# Designing an antibody Fv against acetolactate synthase

Target, acetolactate synthase: MTCDLELRDFRSIARIVNLAHRFNCRCTRVDATATDDTTTAMFAFDGPALALSRLRAQIDRLMLYEERLTRPPS

Starting heavy chain (HC) and light chain (LC), each numbered sequentially: VH: QVQLQQSGAELVKPGASVKLSCTPSGFTSPPFAFQWVKQRPEQGLEWIGRIVLVLGSTKYDPKFQGKATITADTSSNTAYLQLSSLTSEDTAVYYCASDDAETPLALQFDYWGQGTTVTVSS VL: DIEMTQSPSSLGVSVGEKVTMSCKSSQNLFNSRVGKDLLAWYQQKPGQSPKLLIYWASTRDSGVPDRFTGTGSGTDFTLTISSVKAEDLAVYYCQQLYSKLFTFGAGTKLELK

All structures and outcomes here were computed by a model, and none was measured.

## The helix around target R61

The first candidate, R to G at HC position 50 with D to E at HC 99, was likely a wash. HC G50 gave up most of arginine's packing on target Y65, and HC E99 lay against target R61 without the former salt bridge. HC K59 gained contact with target Y65, perhaps compensating. The starting design remained the parent sequence.

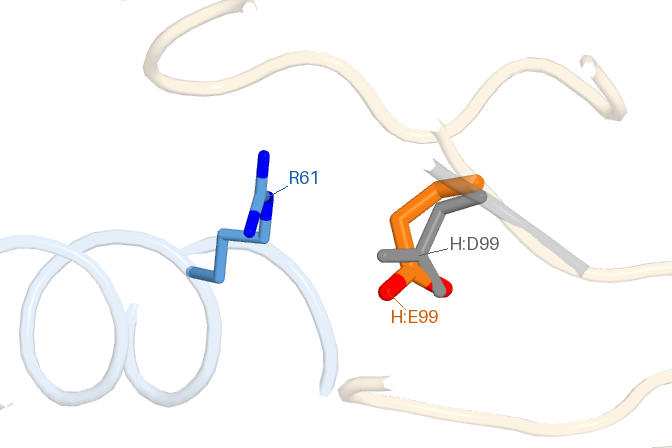
D to E at HC 99 near target R61, with the old binder laid onto the new pose (old side chain gray, new orange, target residues blue). Dashes in these pictures mark polar contacts in a single prediction; the text follows the consensus of the predictions, so the two can differ.

With L to F at HC 105, L to G at HC 107 and V to M at LC 34, predicted binding fell below the parent sequence's. All three original residues had packed on target L64. Now HC F105 lay on target R61, HC G107 only grazed target L64 and Y65, and LC M34 found no stable contact. Uncovering this hydrophobic patch plausibly caused the loss.

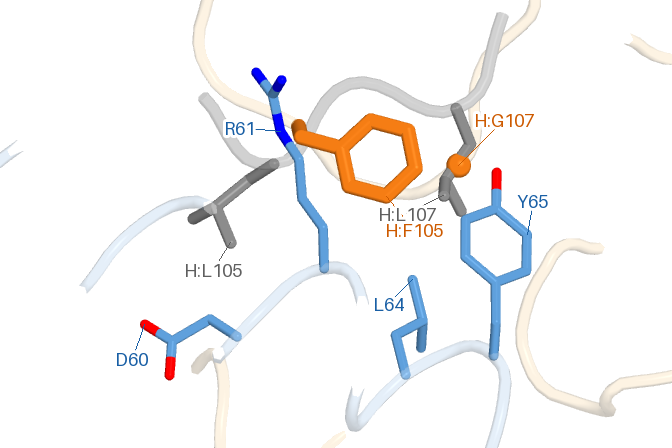
L to F at HC 105 and L to G at HC 107, with target D60, R61, L64 and Y65.

## CDR-H2 and the patch around target L64

Changing G to L at HC 56 tightened the modelled hold. Glycine had scarcely reached target R15, whereas leucine packed against it, probably using the hydrocarbon stretch of the arginine side chain. The gain came despite a lost backbone hydrogen bond from HC L55 to target R15. This became the parent sequence.

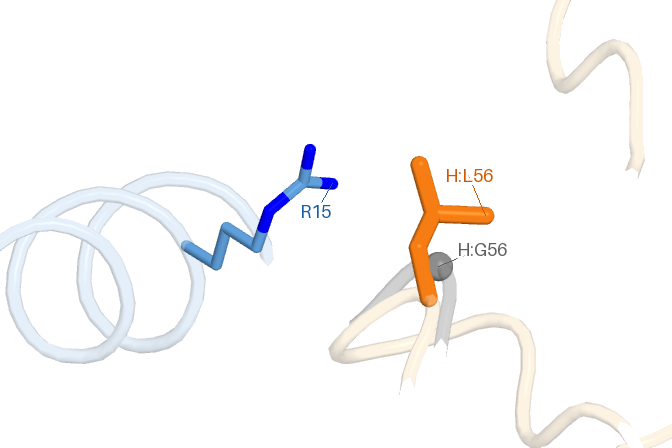
G to L at HC 56, beside target R15.

V to L at HC 54 with R to F at LC 33 was likely a setback. HC V54 had touched both target L19 and L62, but the longer leucine kept only L19. LC F33 retained arginine's contact with target L64 and added D60 and R71.

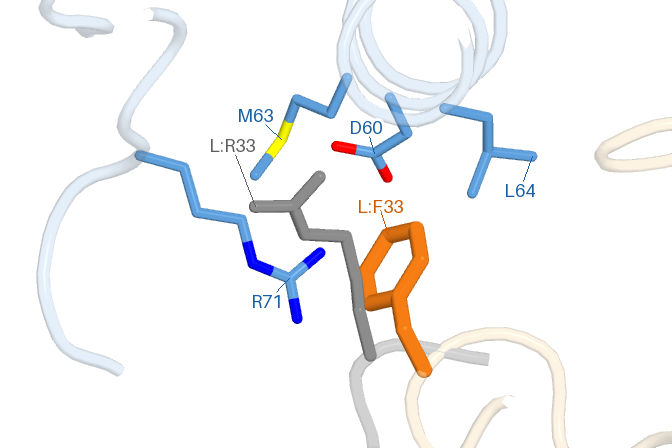
R to F at LC 33, with target D60, M63, L64 and R71.

Alone, R to F at LC 33 gave predicted binding on a par with the parent sequence and was not kept. The ring covered target D60 as well as L64, to no evident benefit. This pointed to the HC 54 edit as the likelier cause of the preceding loss.

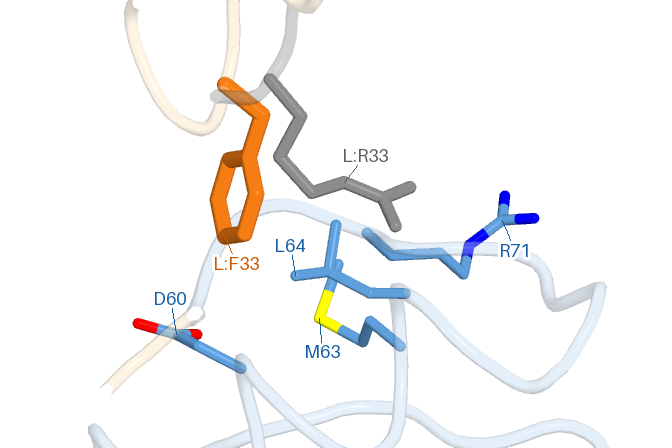
R to F at LC 33 as a single edit, with target D60, M63, L64 and R71.

Changing L to D at HC 107 loosened the modelled hold greatly. Leucine had packed on target L64 and Y65; aspartate kept only Y65, which also lost contacts with HC A33 and HC R50. A charged group probably paid heavily for shedding water in such a hydrophobic spot.

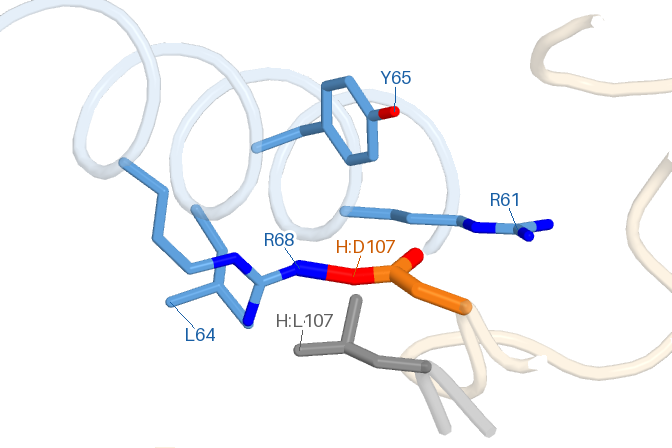
L to D at HC 107, among target R61, L64, Y65 and R68.

A to Y at HC 101 with R to F at LC 33 likely made little difference. HC Y101 kept the backbone hydrogen bond to target R61 and added packing on F23 and Q58, while LC F33 spread from target L64 to D60 and R71. Extra contact again brought no clear gain, and the parent sequence stayed.

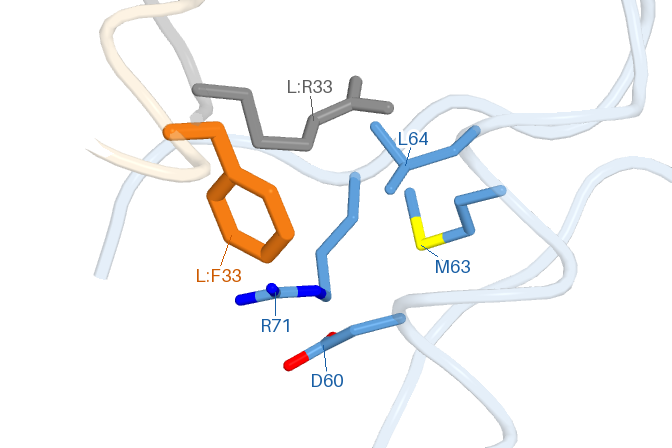
R to F at LC 33, with target D60, M63, L64 and R71.

For L to Y at HC 56 with K to A at HC 59, computed binding was weaker than the parent sequence's. Tyrosine lost most of leucine's packing on target R15, and alanine could not keep lysine's salt bridge to target E67. Either loss could have been responsible.

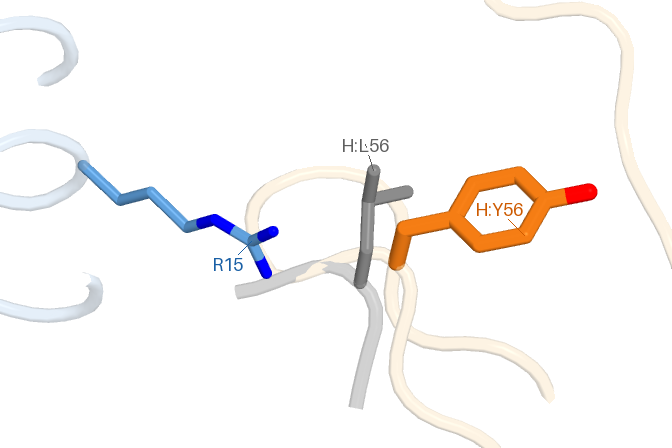
L to Y at HC 56, beside target R15.

## The surroundings of target R61 and L62

Changing F to R at HC 32 left the modelled hold far looser. Phenylalanine had packed across target Q58, R61, L62 and Y65. Arginine kept only Q58, adding a hydrogen bond there, and brought positive charge close to target R61. Repulsion probably compounded the lost packing.

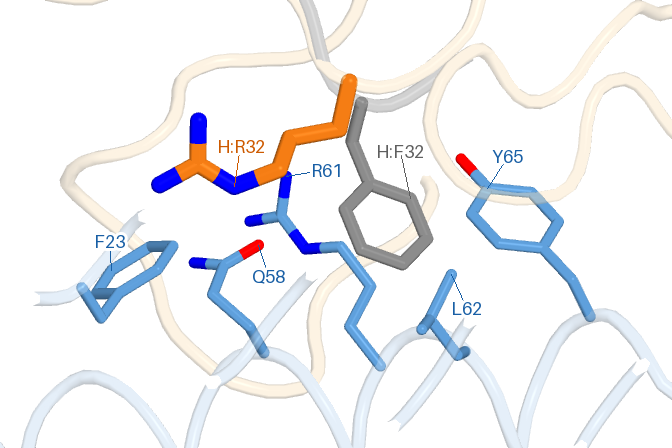
F to R at HC 32, with target F23, Q58, R61, L62 and Y65.

D to K at HC 99 was likely a major setback. Aspartate had formed a salt bridge with target R61, and lysine replaced that attraction with a like charge. As at HC 32, the arginine's neighborhood appeared to reject positive side chains.

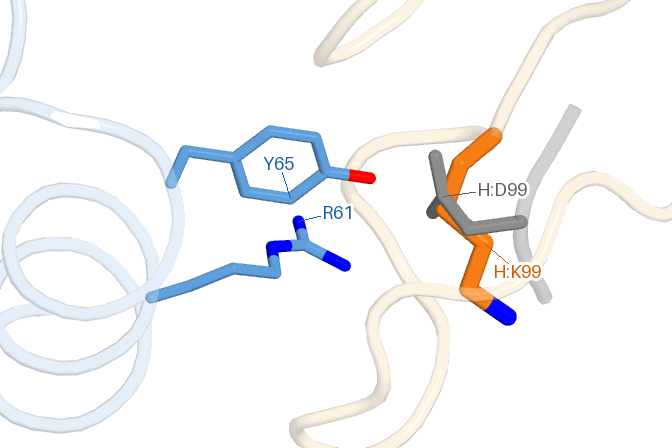
D to K at HC 99, near target R61 and Y65.

Combining P to D at HC 31, F to L at HC 32 and V to L at HC 52 raised predicted binding above the parent sequence's. The pose shifted. Where proline had made no stable contact, HC D31 packed on target Q58 and L62 and formed a salt bridge and backbone hydrogen bond with R61. HC L32 largely withdrew, while HC L52 extended valine's contact with target Y65 to L62 and E66. No edit could be credited alone, and all three entered the parent sequence.

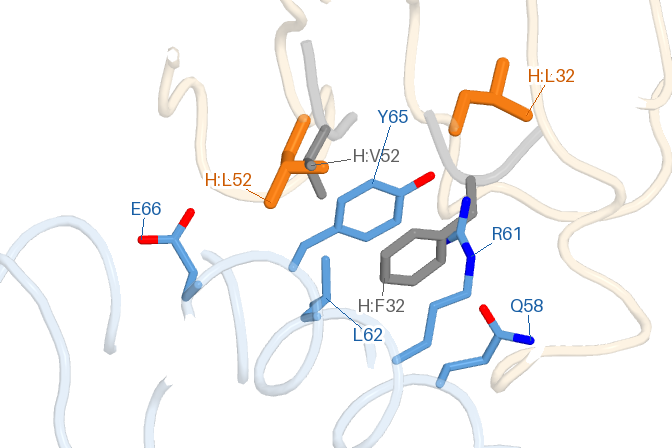
V to L at HC 52 and F to L at HC 32, with target Q58, R61, L62, Y65 and E66.

With L to I at HC 52, D to H at HC 99 and L to M at HC 105, the modelled hold was much looser. HC I52 lost target L62, while HC M105 kept leucine's contacts with target D60 and L64. HC H99 hydrogen-bonded to target R61 and Y65 but formed no salt bridge. New backbone hydrogen bonds to R61 did not rescue the candidate, suggesting that the charge mattered.

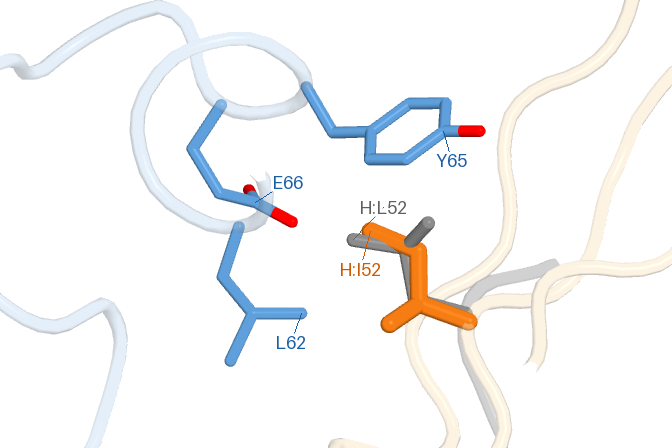
L to I at HC 52, against target L62, Y65 and E66.

## The loops around target Y65 and E66

L to Y at HC 55 was likely a large step backward. Leucine had packed on target L62 and E66, its backbone hydrogen-bonded to R15. Tyrosine kept only E66 and reached toward L7, S12 and M63, while HC D31 traded its salt bridge from target R61 to R22. The ring seemed too bulky for leucine's place.

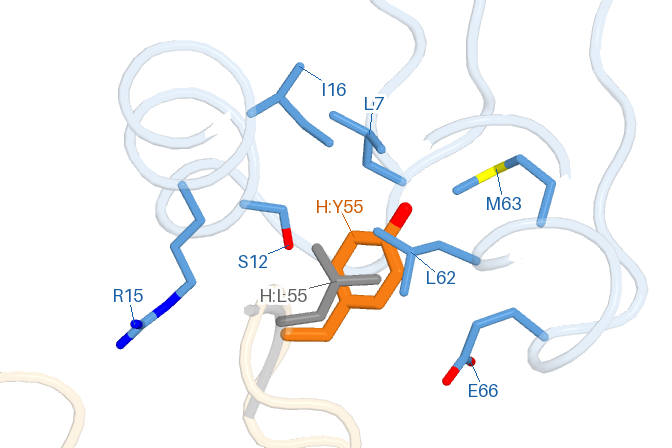
L to Y at HC 55, with target L7, S12, R15, I16, L62, M63 and E66.

For A to P at HC 101 with L to F at HC 107, computed binding surpassed the parent sequence's. Both kept their partners: HC P101 a backbone hydrogen bond to target Q58, and HC F107 packing on target L64 and Y65. Elsewhere, HC D31 and HC K59 gained salt bridges to target R22 and E67, and the HC T58 backbone bonded to target R8. Proline may have stiffened the loop, or phenylalanine filled the patch better. Both edits joined the parent sequence.

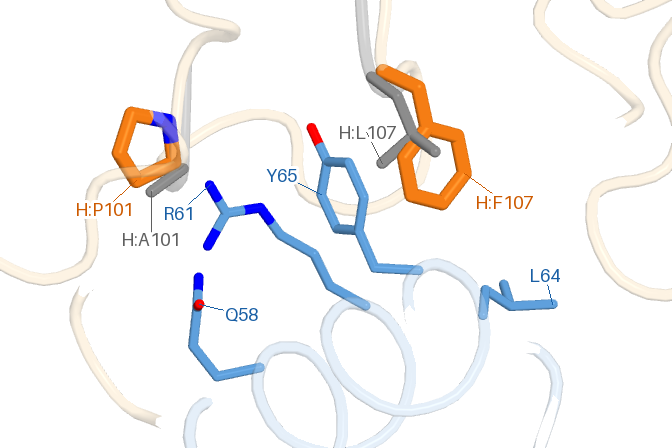
L to F at HC 107 and A to P at HC 101, with target Q58, R61, L64 and Y65.

Changing A to M at HC 33, T to W at HC 58 and F to Y at HC 107 loosened the modelled hold sharply. HC M33 still touched target Y65, HC Y107 still covered target L64 and Y65, and HC W58 added packing to its backbone bond with target R8. Neighbors lost contact with target D60 and L64, perhaps through crowding, but the contacts did not readily explain so large a drop.

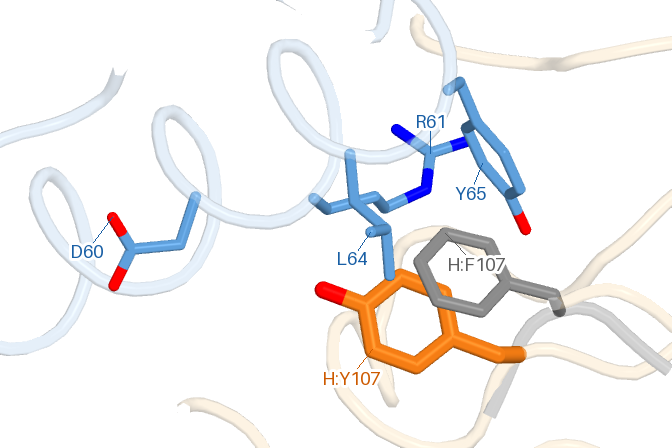
F to Y at HC 107, with target D60, R61, L64 and Y65.

R to Y at HC 50 with D to W at HC 99 was likely a severe setback. HC R50 and HC D99 had formed salt bridges with target E66 and R61, respectively, and each had hydrogen-bonded to target Y65. Their aromatic replacements offered only packing, apparently a poor exchange beside charged partners.

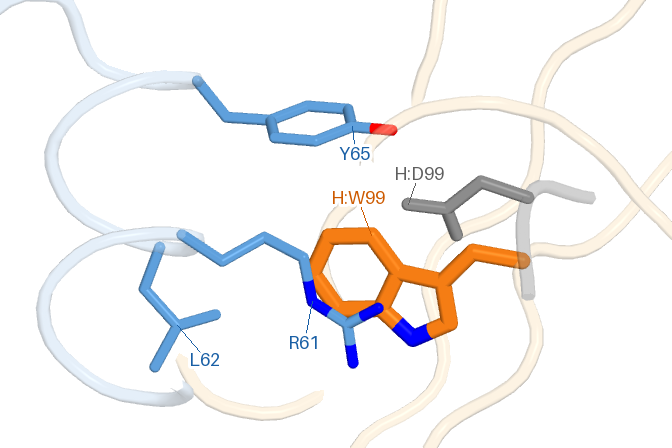
D to W at HC 99, with target R61, L62 and Y65.

With L to Y at HC 52, predicted binding dropped below the parent sequence's. Leucine had packed on target Y65 and E66; tyrosine lay on L62 and Y65 instead. HC R50 lost its salt bridge to target E66 and HC V54 lost target L62, suggesting that the ring displaced its neighbors.

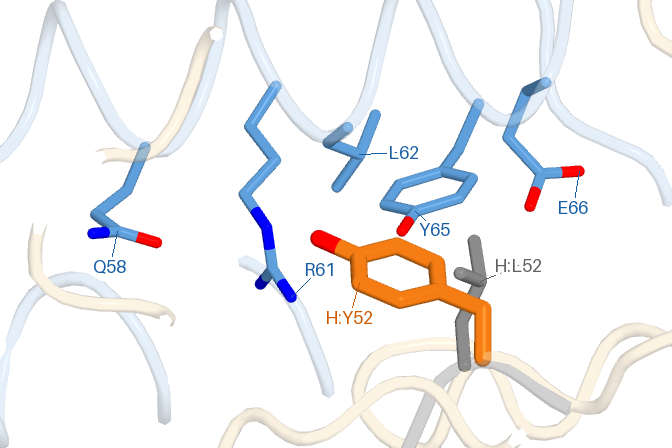
L to Y at HC 52, with target Q58, R61, L62, Y65 and E66.

Changing L to N at HC 52 and L to M at HC 105 made the modelled hold much looser. HC N52 lost the packing on target Y65 and only brushed L62 and E66, and the salt bridge from HC R50 to target E66 disappeared. HC M105 added target L64 to its contact with D60. The polar asparagine was the likelier culprit, though neither edit was tested alone.

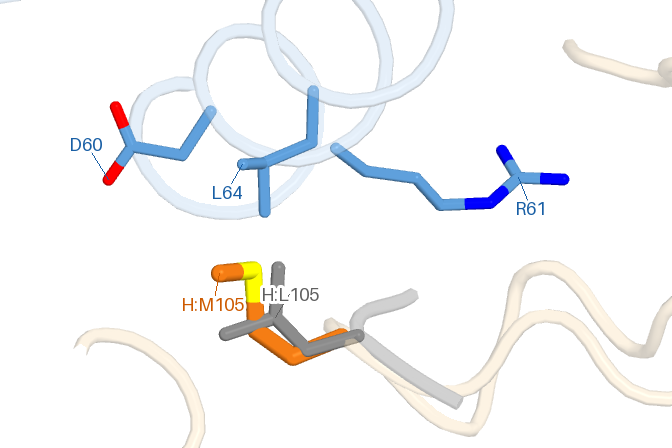
L to M at HC 105, with target D60, R61 and L64.

## What the target wants

The best design was predicted to bind far better than the start, with a confidently modelled interface. It carried six HC edits: P to D at 31, F to L at 32, V to L at 52, G to L at 56, A to P at 101 and L to F at 107.

Final sequence: VH: QVQLQQSGAELVKPGASVKLSCTPSGFTSPDLAFQWVKQRPEQGLEWIGRILLVLLSTKYDPKFQGKATITADTSSNTAYLQLSSLTSEDTAVYYCASDDPETPLAFQFDYWGQGTTVTVSS VL: DIEMTQSPSSLGVSVGEKVTMSCKSSQNLFNSRVGKDLLAWYQQKPGQSPKLLIYWASTRDSGVPDRFTGTGSGTDFTLTISSVKAEDLAVYYCQQLYSKLFTFGAGTKLELK

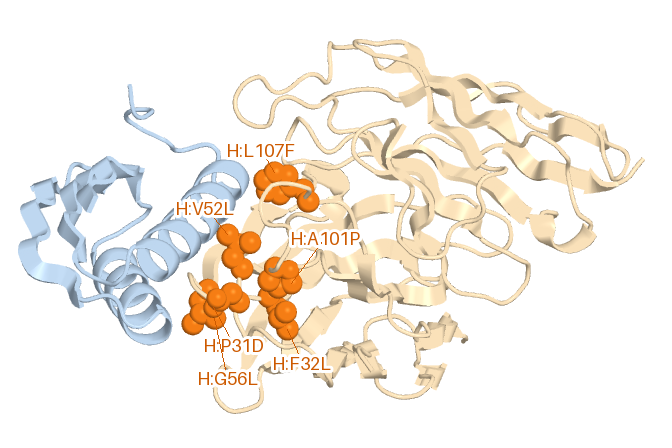
The final complex, with the target pale blue, the binder pale orange and the side chains changed from the start as orange spheres.

The predictions favored hydrophobic cover for target L64 and Y65, supplied by HC F107 with help from HC A33 and LC F102. In CDR-H2 they favored aliphatic side chains: HC L52 on target Y65 and E66, HC V54 and HC L55 against target L62, and HC L56 on target R15.

Around this core they favored complementary charges: HC D99 for target R61, HC D31 for target R22, HC R50 for target E66 and HC K59 for target E67. Support for several of these came only from combined edits, and one candidate lacking HC R50 held level.

The predictions argued against positive charge near target R61, aspartate at HC 107 and tyrosine at HC 52 or 55. Extra aromatic contact at LC 33 or HC 101 brought no clear predicted benefit.